# Side-chain edits in a minibinder against a DUF1877 family protein

The target, a DUF1877 family protein: MQSLDMRRVPADELERGIAVLEDGFSATLQNEVFRRERAAGTLCSLGEDWTRMNVLLTGEDFPDGLASLPVLGGVHVASFNSQVDIMTWLDADRVREAHAYLDGIDFDDCFERRRKQLVYFPDDVSYLSTELRRLLGDMQRFYALAAAAGEAVVKRVYE

The starting binder, 63 residues long: MKLFAFPEKQGDGIVVVLVIVIDEETGEVKMAYKEYDYGEDADEDDVDEAVDEALAEVEEELR

Co-folded model of the target and the binder:
């Protein structure tokens, strides 16, 4: 089951190559680094729920516009790490757009529109709603910090 | 074009496949969401079939 993590980095770090970006994620293999970065808002982890977050925000085939940016949208880069399936990045301008999009999200409205795609068992509604709301809040905080700092965001889908 | 498929069993034989489509020249990322119902409990062969079917459908839609 794949997880999605994202990290905010100085905008010029995108120019230093994929190896630098991968090194940042490699440091988070240590649990204390991972927790510290997540608490500081340097890292946002959607865990295995990233596909559900993607449905919450987009939910349509071939969505256009800003809805794809927060989770996996951006510029794809090939990773040399065999545990990484997909790696993408957003430059500072796209980060600001993702932040603005997320700020406009009404969670209850999105969840109700996508309820049939997200919930197959009625008993799961409360749990899923709670977890997805928390993840959206985490993403909103993460992108707000990145946008305020003029930073880029790097994203990784991995096993 | 490069495609990735991420299947997930949802229970009651339903398999959802998220297909990520990447344009290797531009880096643009698009996605599609496919759902298949295999009845009362999808086995690993059903999941593999859902992945193959989702990839084929998305490739056809992109032509």
């Amino acid at each position: 089951m794949q997880s999605l993590d994202m990290r905010r980095v100085p905008a010029d770090e995108l120019e230093r190559g994929i190896a630098v970006l991968e090194d940042g994620f490699s440091a988070t293999l240590q649990n204390e680094v991972f927790r510290r970065e997540r608490a500081a808002g340097t890292l946002c982890s959607l865990g295995e729920d990233w596909t559900r977050m993607n449905v919450l925000l987009t939910g349509e085939d071939f969505p256009d516009g800003l809805a794809s940016l927060p989770v996996l949208g951006g510029v794809h880069v090939a990773s040399f790490n065999s545990q990484v399936d997909i790696m993408t990045w957003l430059d500072a301008d796209r980060v600001r757009e993702a932040h603005a999009y997320l700020d406009g999200i009404d969670f209850d409205d999105c969840f109700e529109r996508r309820r049939k795609q997200l919930v197959y068992f009625p008993d799961d509604v409360s749990y899923l709603s709670t977890e997805l709301r928390r993840l959206l809040g985490d993403m909103q905080r993460f992108y707000a910090l990145a946008a305020a700092a003029g930073e880029a965001v790097v994203k990784r889908v991995y096993e | 074009m490069k495609l990735f498929a991420f299947p997930e069993k949802q229970g009651d034989g339903i398999v959802v496949v998220l297909v990520i489509v990447i344009d290797e020249e531009t880096g643009e990322v698009k996605m599609a969401y496919k759902e298949y119902d295999y009845g009362e409990d999808a086995d690993e062969d059903d999941v593999d079939e859902a992945v193959d079917e989702a990839l084929a459908e998305v490739e056809e839609e992109l032509r």

The binder laid three strands and part of a helix across the site. Its first strand met target Trp50, Arg52 and Ile86, its second ran past Tyr120, Thr51 and Leu72, and its third made backbone hydrogen bonds with target Phe62 and His76. All structures and effects on binding here came from prediction, not measurement. Each mutant was built on the best design so far and compared with it.

## Mutant 1

The binder received p.Phe6Leu, p.Ile14Lys and p.Ala32Phe. Phe6 had touched target Gln2, Trp50, Ile86 and Val157; Ile14 had met Tyr120, and Ala32 had met Asp61 and Phe62. Predicted binding diminished, and the binder could not be placed reliably. Losing the well-surrounded ring may have mattered, but the edits could not be separated.

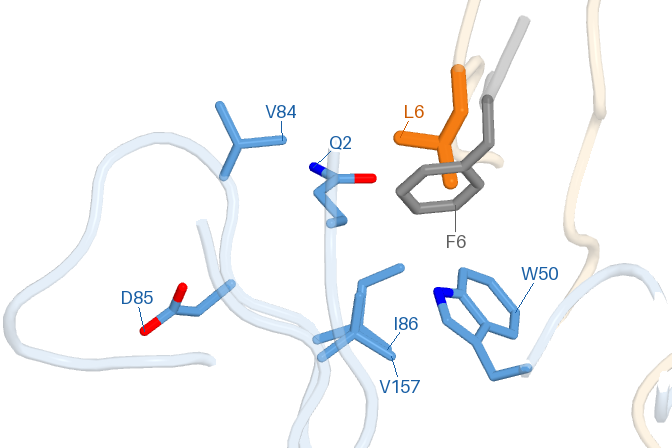
The p.Phe6Leu edit near target Trp50, Ile86 and Val157, with the old side chain gray, the new one orange and target residues blue. Here and below, any dashes link polar atoms that lie close in one sampled model; the text follows the consensus of the predictions, so the two can differ.

## Mutant 2

Next came p.Leu18Ile, p.Ile20Val and p.Tyr33Arg. Leu18 had touched target Trp50 and Thr51, and Ile20 target Leu72 and Ile86. Tyr33 had contacted target Val55, Asp61 and Gln117. Together these edits boosted predicted binding, and all were kept. Ile18 retained Thr51, Val20 retained Leu72, and Arg33 lay against Gln117 while hydrogen-bonding to Tyr120. That new bond was one plausible contributor.

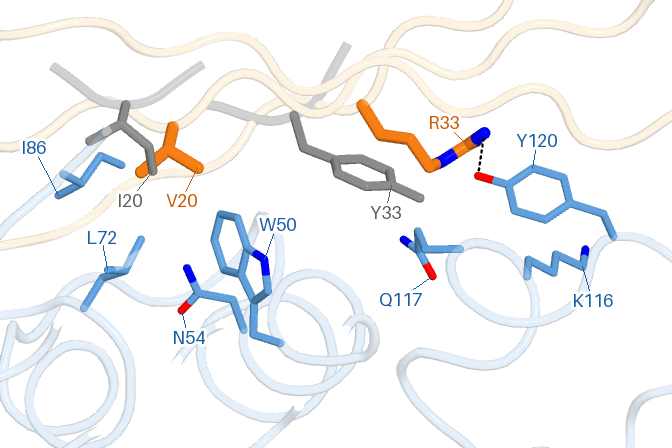
The p.Tyr33Arg and p.Ile20Val edits with target Leu72, Gln117 and Tyr120.

## Mutant 3

The edit p.Ile22Val shortened a second-strand residue that only grazed target Ile86. It was predicted to preserve affinity and was not adopted. Val22 met target His76, as did binder Val29, so the missing methyl seemed dispensable.

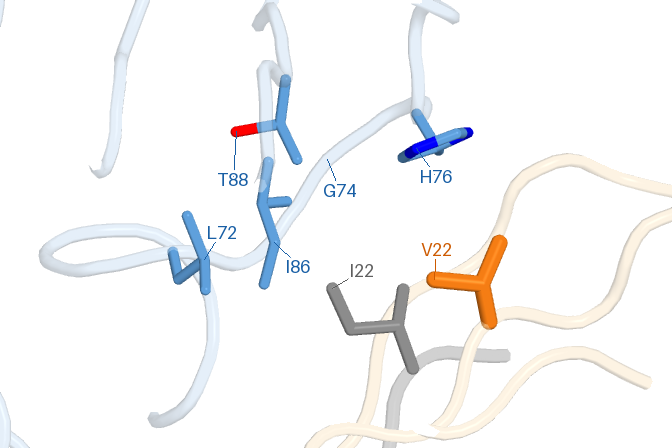
The p.Ile22Val edit near target His76 and Ile86.

## Mutant 4

This mutant combined p.Gln10Ala, p.Ile18Val and p.Arg33Lys, at residues touching target Tyr120, Thr51, and both Gln117 and Tyr120, respectively. Its modelled interface was about equal to that of the best design so far, which stayed. Ala10 and Val18 kept their partners and Lys33 still bonded to Tyr120, which probably explained the tolerance.

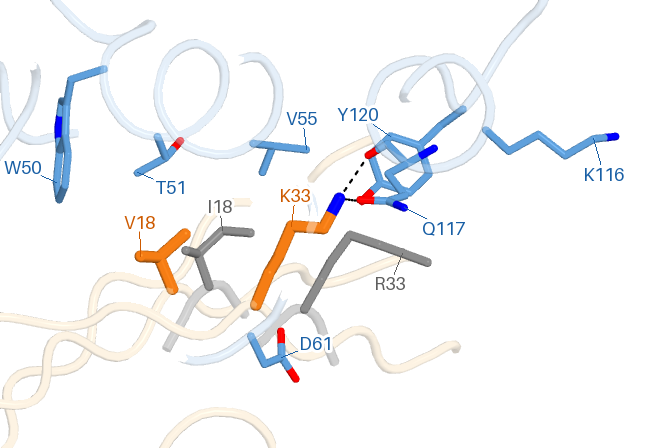
The p.Arg33Lys and p.Ile18Val edits with target Thr51, Gln117 and Tyr120.

## Mutant 5

The edits p.Phe4Trp, p.Ile18Leu and p.Glu35Gln replaced residues resting on target Ile86, Thr51 and Tyr120, respectively. The result was a weaker predicted binder. All those contacts survived, while Trp4 added target Asp85 and Leu18 added Trp50, so the contacts did not explain the decline.

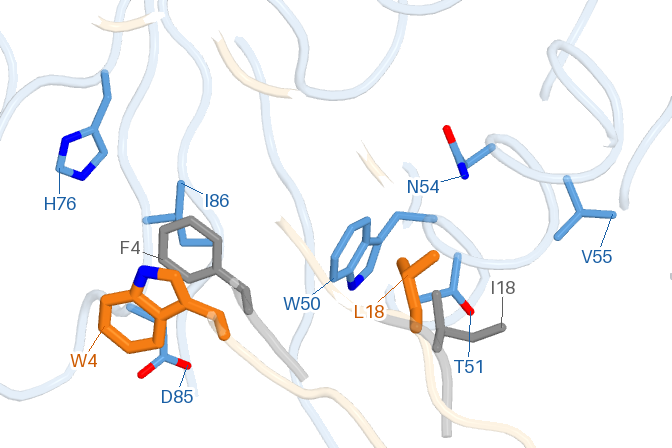
The p.Phe4Trp and p.Ile18Leu edits near target Trp50, Thr51, Asp85 and Ile86.

## Mutant 6

On its own, p.Val20Leu enlarged the second-strand residue facing target Leu72. The computed effect was unfavorable, although Leu20 still met Leu72. Valine and the original isoleucine both branch at the beta carbon, which suits a strand; leucine may have fitted the strand or the available space less well.

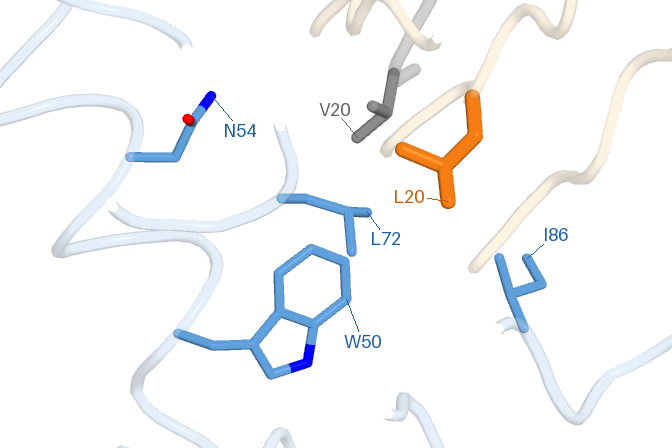
The p.Val20Leu edit beside target Leu72 and Ile86.

## Mutant 7

The first strand received p.Phe4Tyr, p.Glu8Pro and p.Gln10Pro. Phe4 had touched target Ile86 and Gln10 target Tyr120, while Glu8 had met target Met1 and formed a salt bridge with Arg52. Expected binding fell sharply, and no dependable complex emerged. Proline lacks a backbone amide hydrogen, so introducing two could have disrupted the strand.

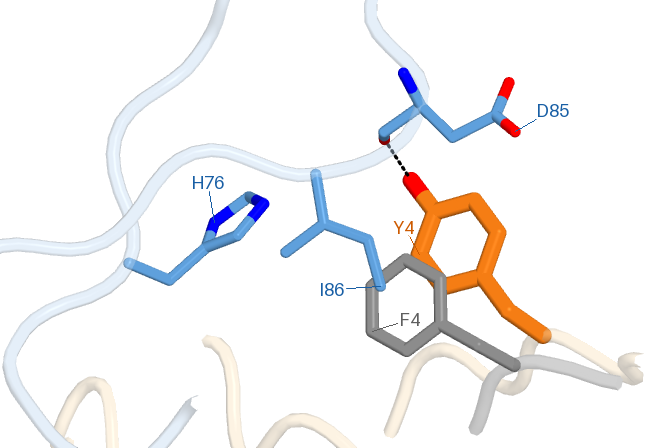
The p.Phe4Tyr edit near target Asp85 and Ile86.

## Mutant 8

Here p.Phe4Tyr stood alone, adding a hydroxyl to the ring beside target Ile86. It left predicted binding essentially unaltered and was set aside. Tyr4 kept the same contact, pointing to the prolines as the likelier problem in mutant 7.

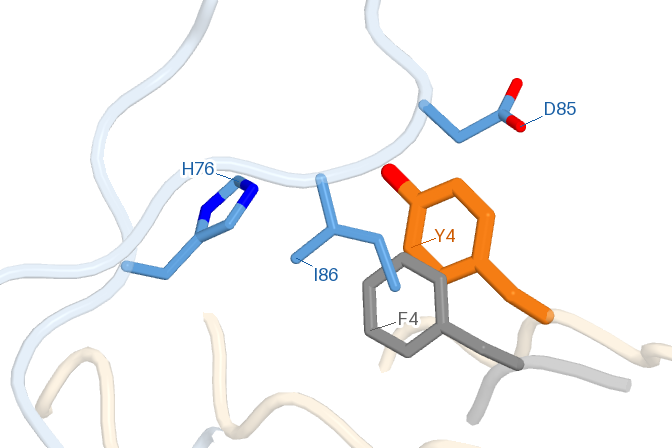
The p.Phe4Tyr edit with target His76, Asp85 and Ile86.

## Mutant 9

This time p.Phe4Tyr accompanied p.Ala5Val and p.Glu8Met. Phe4 had met target Ile86, Ala5 had no consistent partner, and Glu8 had contacted target Met1 and Arg52. Predicted affinity dropped greatly, and the binder's position became uncertain. Since Tyr4 alone was tolerated, suspicion fell on the bulkier Val5, the loss of a polar group at position 8, or both.

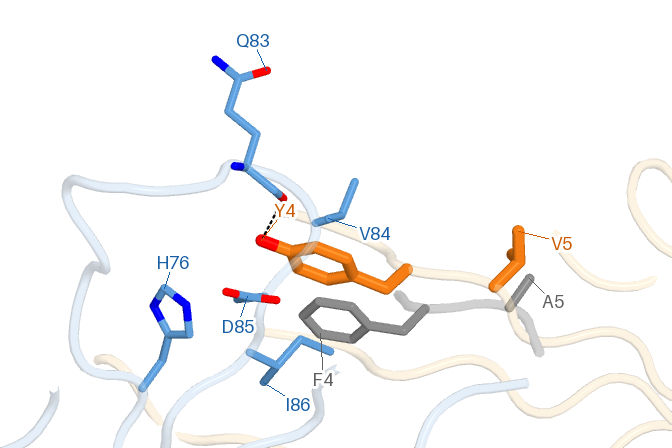
The p.Phe4Tyr and p.Ala5Val edits near target Val84, Asp85 and Ile86.

## Mutant 10

The edits were p.Phe4Leu, p.Ile22Phe and p.Glu35Lys. Phe4 and, marginally, Ile22 had touched target Ile86; Glu35 had lain against target Tyr120. The modelled interface was worse. Leu4 and Lys35 kept their partners, and Phe22 reached target His76 and Ile86, leaving no obvious cause among the contacts.

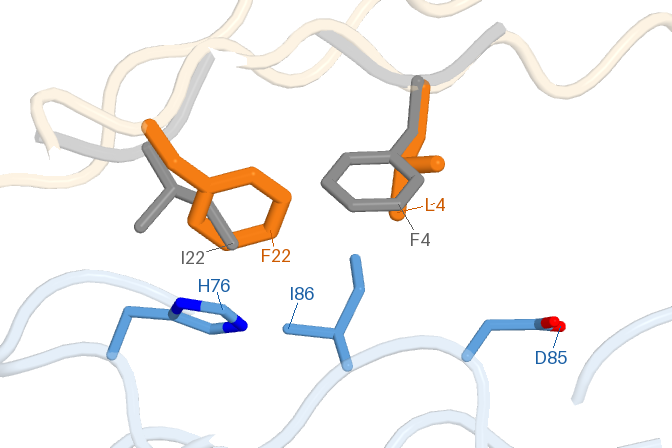
The p.Ile22Phe and p.Phe4Leu edits near target His76 and Ile86, with the old binder superposed on the new pose.

## Mutant 11

The single edit p.Ile18Tyr put an aromatic ring on the second strand, opposite target Thr51. This made a stronger predicted binder and was carried forward. Tyr18 still touched Thr51, while binder Val21, Val29 and Met31 gained contacts with target Phe62, His76 and Thr51, respectively. The larger side chain may have seated the sheet more snugly against the target helix.

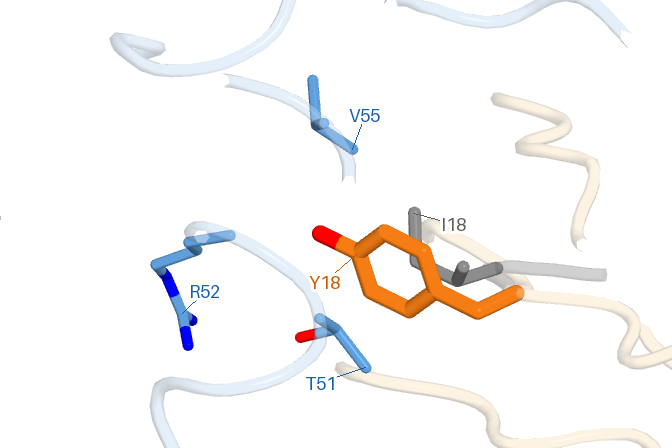
The p.Ile18Tyr edit with target Thr51, Arg52 and Val55.

## Mutant 12

The edit p.Lys34Arg changed a third-strand residue that had no consistent partner in this model. Its computed effect was about neutral, and it was not retained. Arg34 formed a salt bridge with target Asp61, but binder Arg33 lost a hydrogen bond to the backbone of target Gln117, perhaps offsetting the gain.

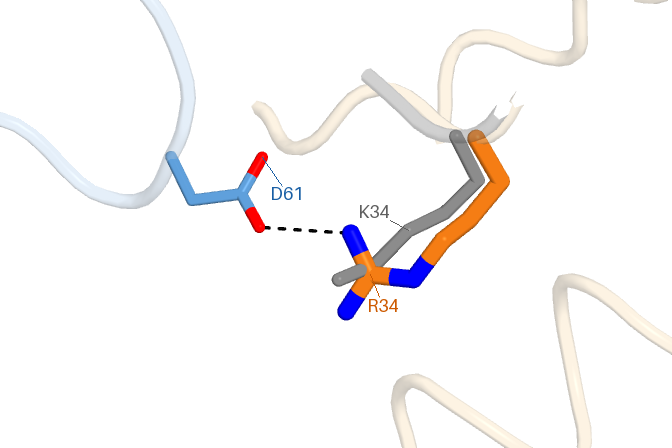
The p.Lys34Arg edit beside target Asp61.

## Mutant 13

This mutant carried p.Glu8Arg, p.Gln10Tyr, p.Gly27Lys and p.Arg63Gln. Glu8 had contacted target Met1 and Arg52, Gln10 had met Tyr120, and Gly27 had bonded backbone to backbone with His76; Arg63 had no regular partner. Expected binding improved, and all four were kept.

Arg8 hydrogen-bonded to target Gln2, Tyr10 touched target Arg52 and Tyr120, and Lys27 added target Val75 while keeping the backbone bond. Gln63 remained unengaged. The new contacts may collectively have outweighed the lost salt bridge, which evidently was not essential.

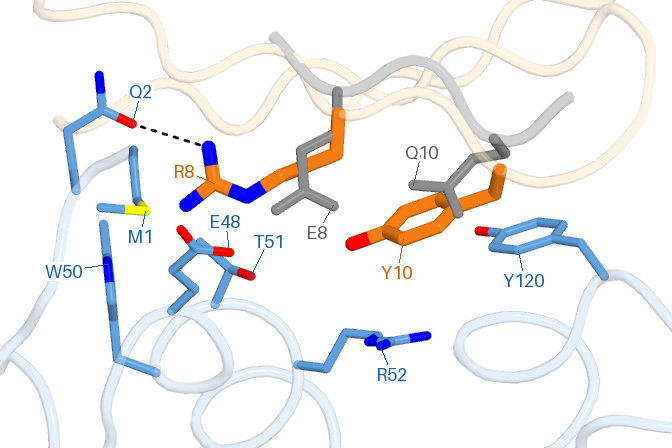
The p.Glu8Arg and p.Gln10Tyr edits with target Gln2, Arg52 and Tyr120.

## Mutant 14

The edit p.Met31Asn altered a third-strand residue that lay against target Asn54 and Leu72 and bonded backbone to backbone with Phe62. It greatly reduced predicted binding. Asn31 kept the backbone bond, hydrogen-bonded to target Asn54 and touched Pro63, but lost Leu72. Binder Arg8 also lost target Gln2 and approached the like-charged Arg52. A short amide apparently could not replace methionine's nonpolar reach, even with a new hydrogen bond.

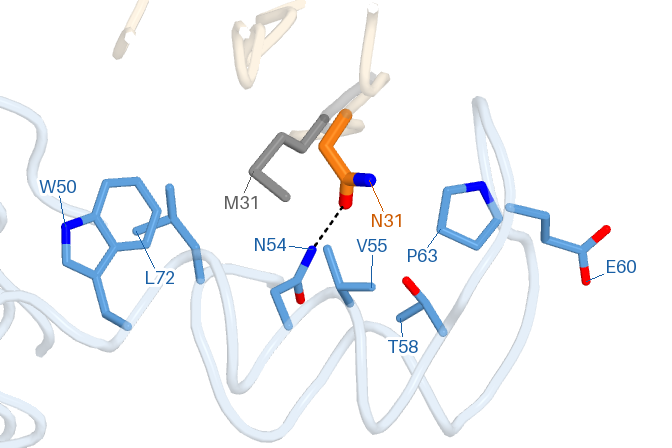
The p.Met31Asn edit among target Asn54, Pro63 and Leu72.

## Mutant 15

The binder received p.Phe4Lys, p.Lys34Arg and p.Glu53Leu. Phe4 had touched target Gln83 and Ile86, Lys34 now paired with target Asp61, and Glu53, on the helix, had no steady partner. The set was predicted to enhance affinity and was adopted.

Lys4 lay along target Asp85 and Ile86, hydrogen-bonding to the Asp85 backbone. Arg34 kept the salt bridge, Leu53 stayed unengaged, and binder Tyr10 gained a hydrogen bond to target Arg52. Arg34 had earlier been neutral alone, so Lys4 was a plausible contributor, though an indirect effect of Leu53 remained possible.

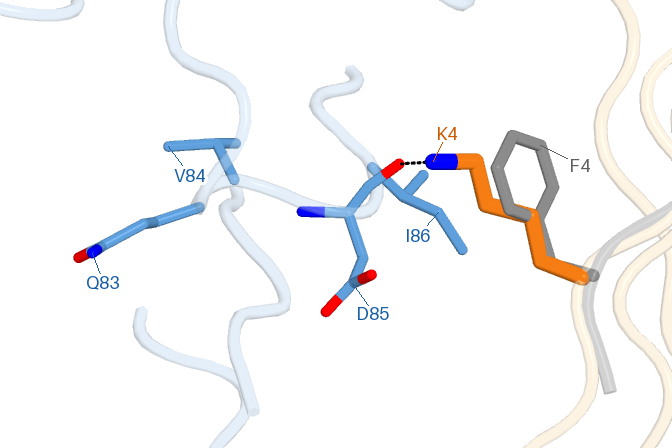
The p.Phe4Lys edit beside target Asp85 and Ile86.

## Mutant 16

The edits were p.Phe6Gln, p.Tyr10Gly, p.Lys27His and p.Glu61Met. Phe6 had contacted target Trp50, Asp85, Ile86 and Val157, and Tyr10 target Arg52 and Tyr120. Lys27 had met target Val75 and His76, and Glu61 target Phe62. The modelled interface was far worse.

Gln6 bonded to target Gln2 but kept only Trp50 of the old partners, Gly10 merely brushed Tyr120 and Phe121, and His27 lost Val75. Met61 still met Phe62. Removing both rings probably stripped much of the first strand's packing.

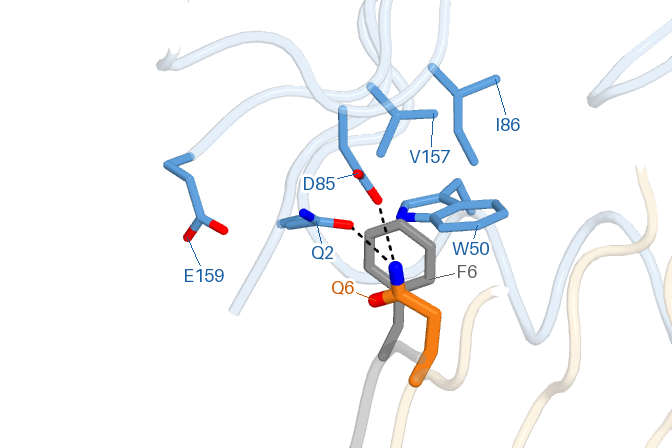
The p.Phe6Gln edit with target Gln2, Trp50, Ile86 and Val157.

## Mutant 17

This mutant combined p.Arg8Thr, p.Tyr18Phe, p.Lys27Met and p.Leu62Phe. Arg8 had hydrogen-bonded to target Gln2 and the Glu48 backbone. Tyr18 had touched target Thr51 and Val55, Lys27 target Val75 and His76, and Leu62 target Phe62. It was a much weaker predicted binder.

Thr8 had no lasting contact and Met27 lost Val75, whereas both new phenylalanines kept the old partners. The lost bonds at position 8 may have contributed, but no edit was isolated.

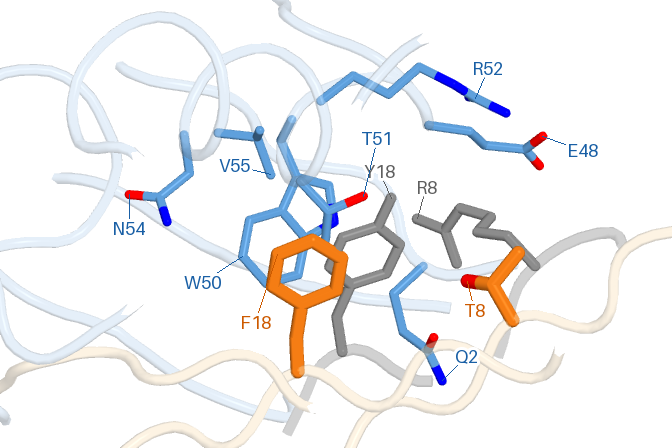
The p.Tyr18Phe and p.Arg8Thr edits near target Gln2, Glu48, Thr51 and Val55.

## Mutant 18

The edits p.Phe6Glu, p.Arg8Lys and p.Arg33Gln replaced the ring against target Trp50, Ile86 and Val157, the arginine bonded to target Gln2 and Glu48, and the arginine beside target Gln117 and Tyr120. The computed effect was unfavorable. Glu6 touched only Gln2, and Lys8 lost its bonds and sat near the like-charged target Arg52. Gln33 still bonded to Tyr120, so the first strand seemed the likelier source of trouble.

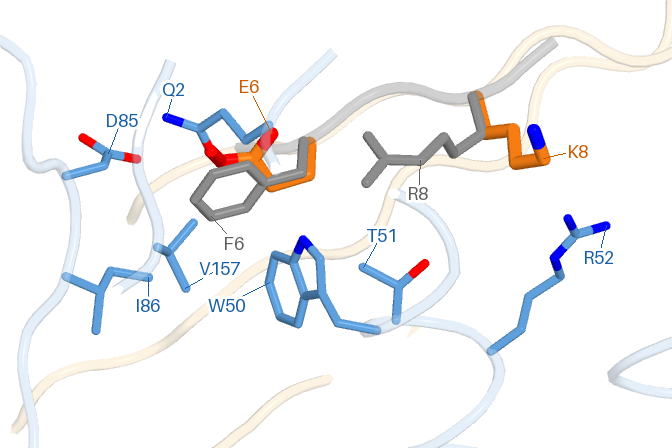
The p.Phe6Glu and p.Arg8Lys edits with target Gln2, Trp50, Arg52 and Ile86.

## Mutant 19

The edit p.Glu61Ala removed a helix carboxylate that touched target Phe62 and lay near the like-charged target Asp61. Expected binding was about the same, and the edit was not kept. Ala61 still met Phe62, suggesting that the repulsion had cost little.

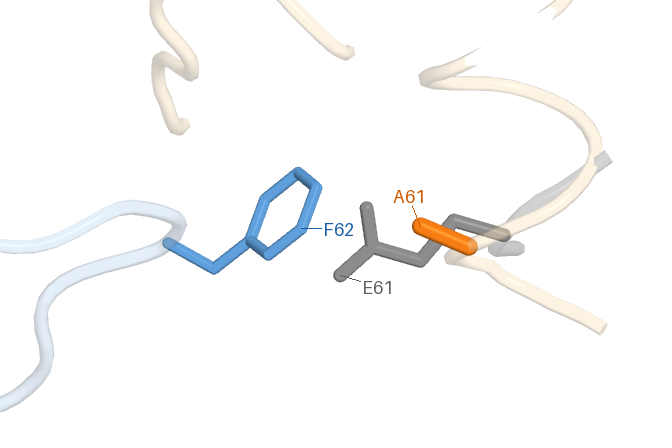
The p.Glu61Ala edit beside target Phe62.

## What the predictions favored

The best design overall was mutant 15, which accumulated the edits of mutants 2, 11, 13 and 15, with Tyr18 superseding Ile18. Its interface was confidently modelled, and its predicted binding was far better than that of the starting binder.

Final sequence: MKLKAFPRKYGDGIVVVYVVVIDEETKEVKMARREYDYGEDADEDDVDEAVDLALAEVEEELQ

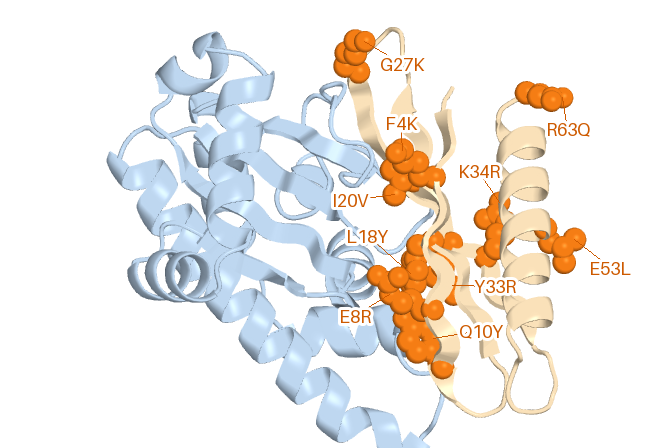
The final complex, with the target pale blue, the binder pale orange and side chains differing from the start shown as orange spheres.

The predictions favored a nonpolar center on the binder's sheet: Tyr18 against target Thr51 and Val55, compact Val20 against Leu72, and Met31 against Asn54 and Leu72. Single edits supported each of these choices. Phe6 also seemed important against target Trp50, Ile86 and Val157, although its replacements all came with other edits.

Around that center, the favored binder had Lys4 at target Asp85, Arg8 at Gln2 and Glu48, Tyr10 at Arg52 and Tyr120, Lys27 at Val75, and Arg33 at Gln117 and Tyr120. These long or aromatic side chains, able to pack or hydrogen-bond, arrived in groups, so their individual value remained uncertain. Binder positions 27 and 31 also bonded backbone to backbone with target His76 and Phe62, while positions 22, 34 and 61 tolerated the single edits tried.

The predictions argued against asparagine at binder position 31 and leucine at 20 and, less directly, against first-strand prolines, losing the rings at 6 and 10, and short or nonpolar side chains at 8.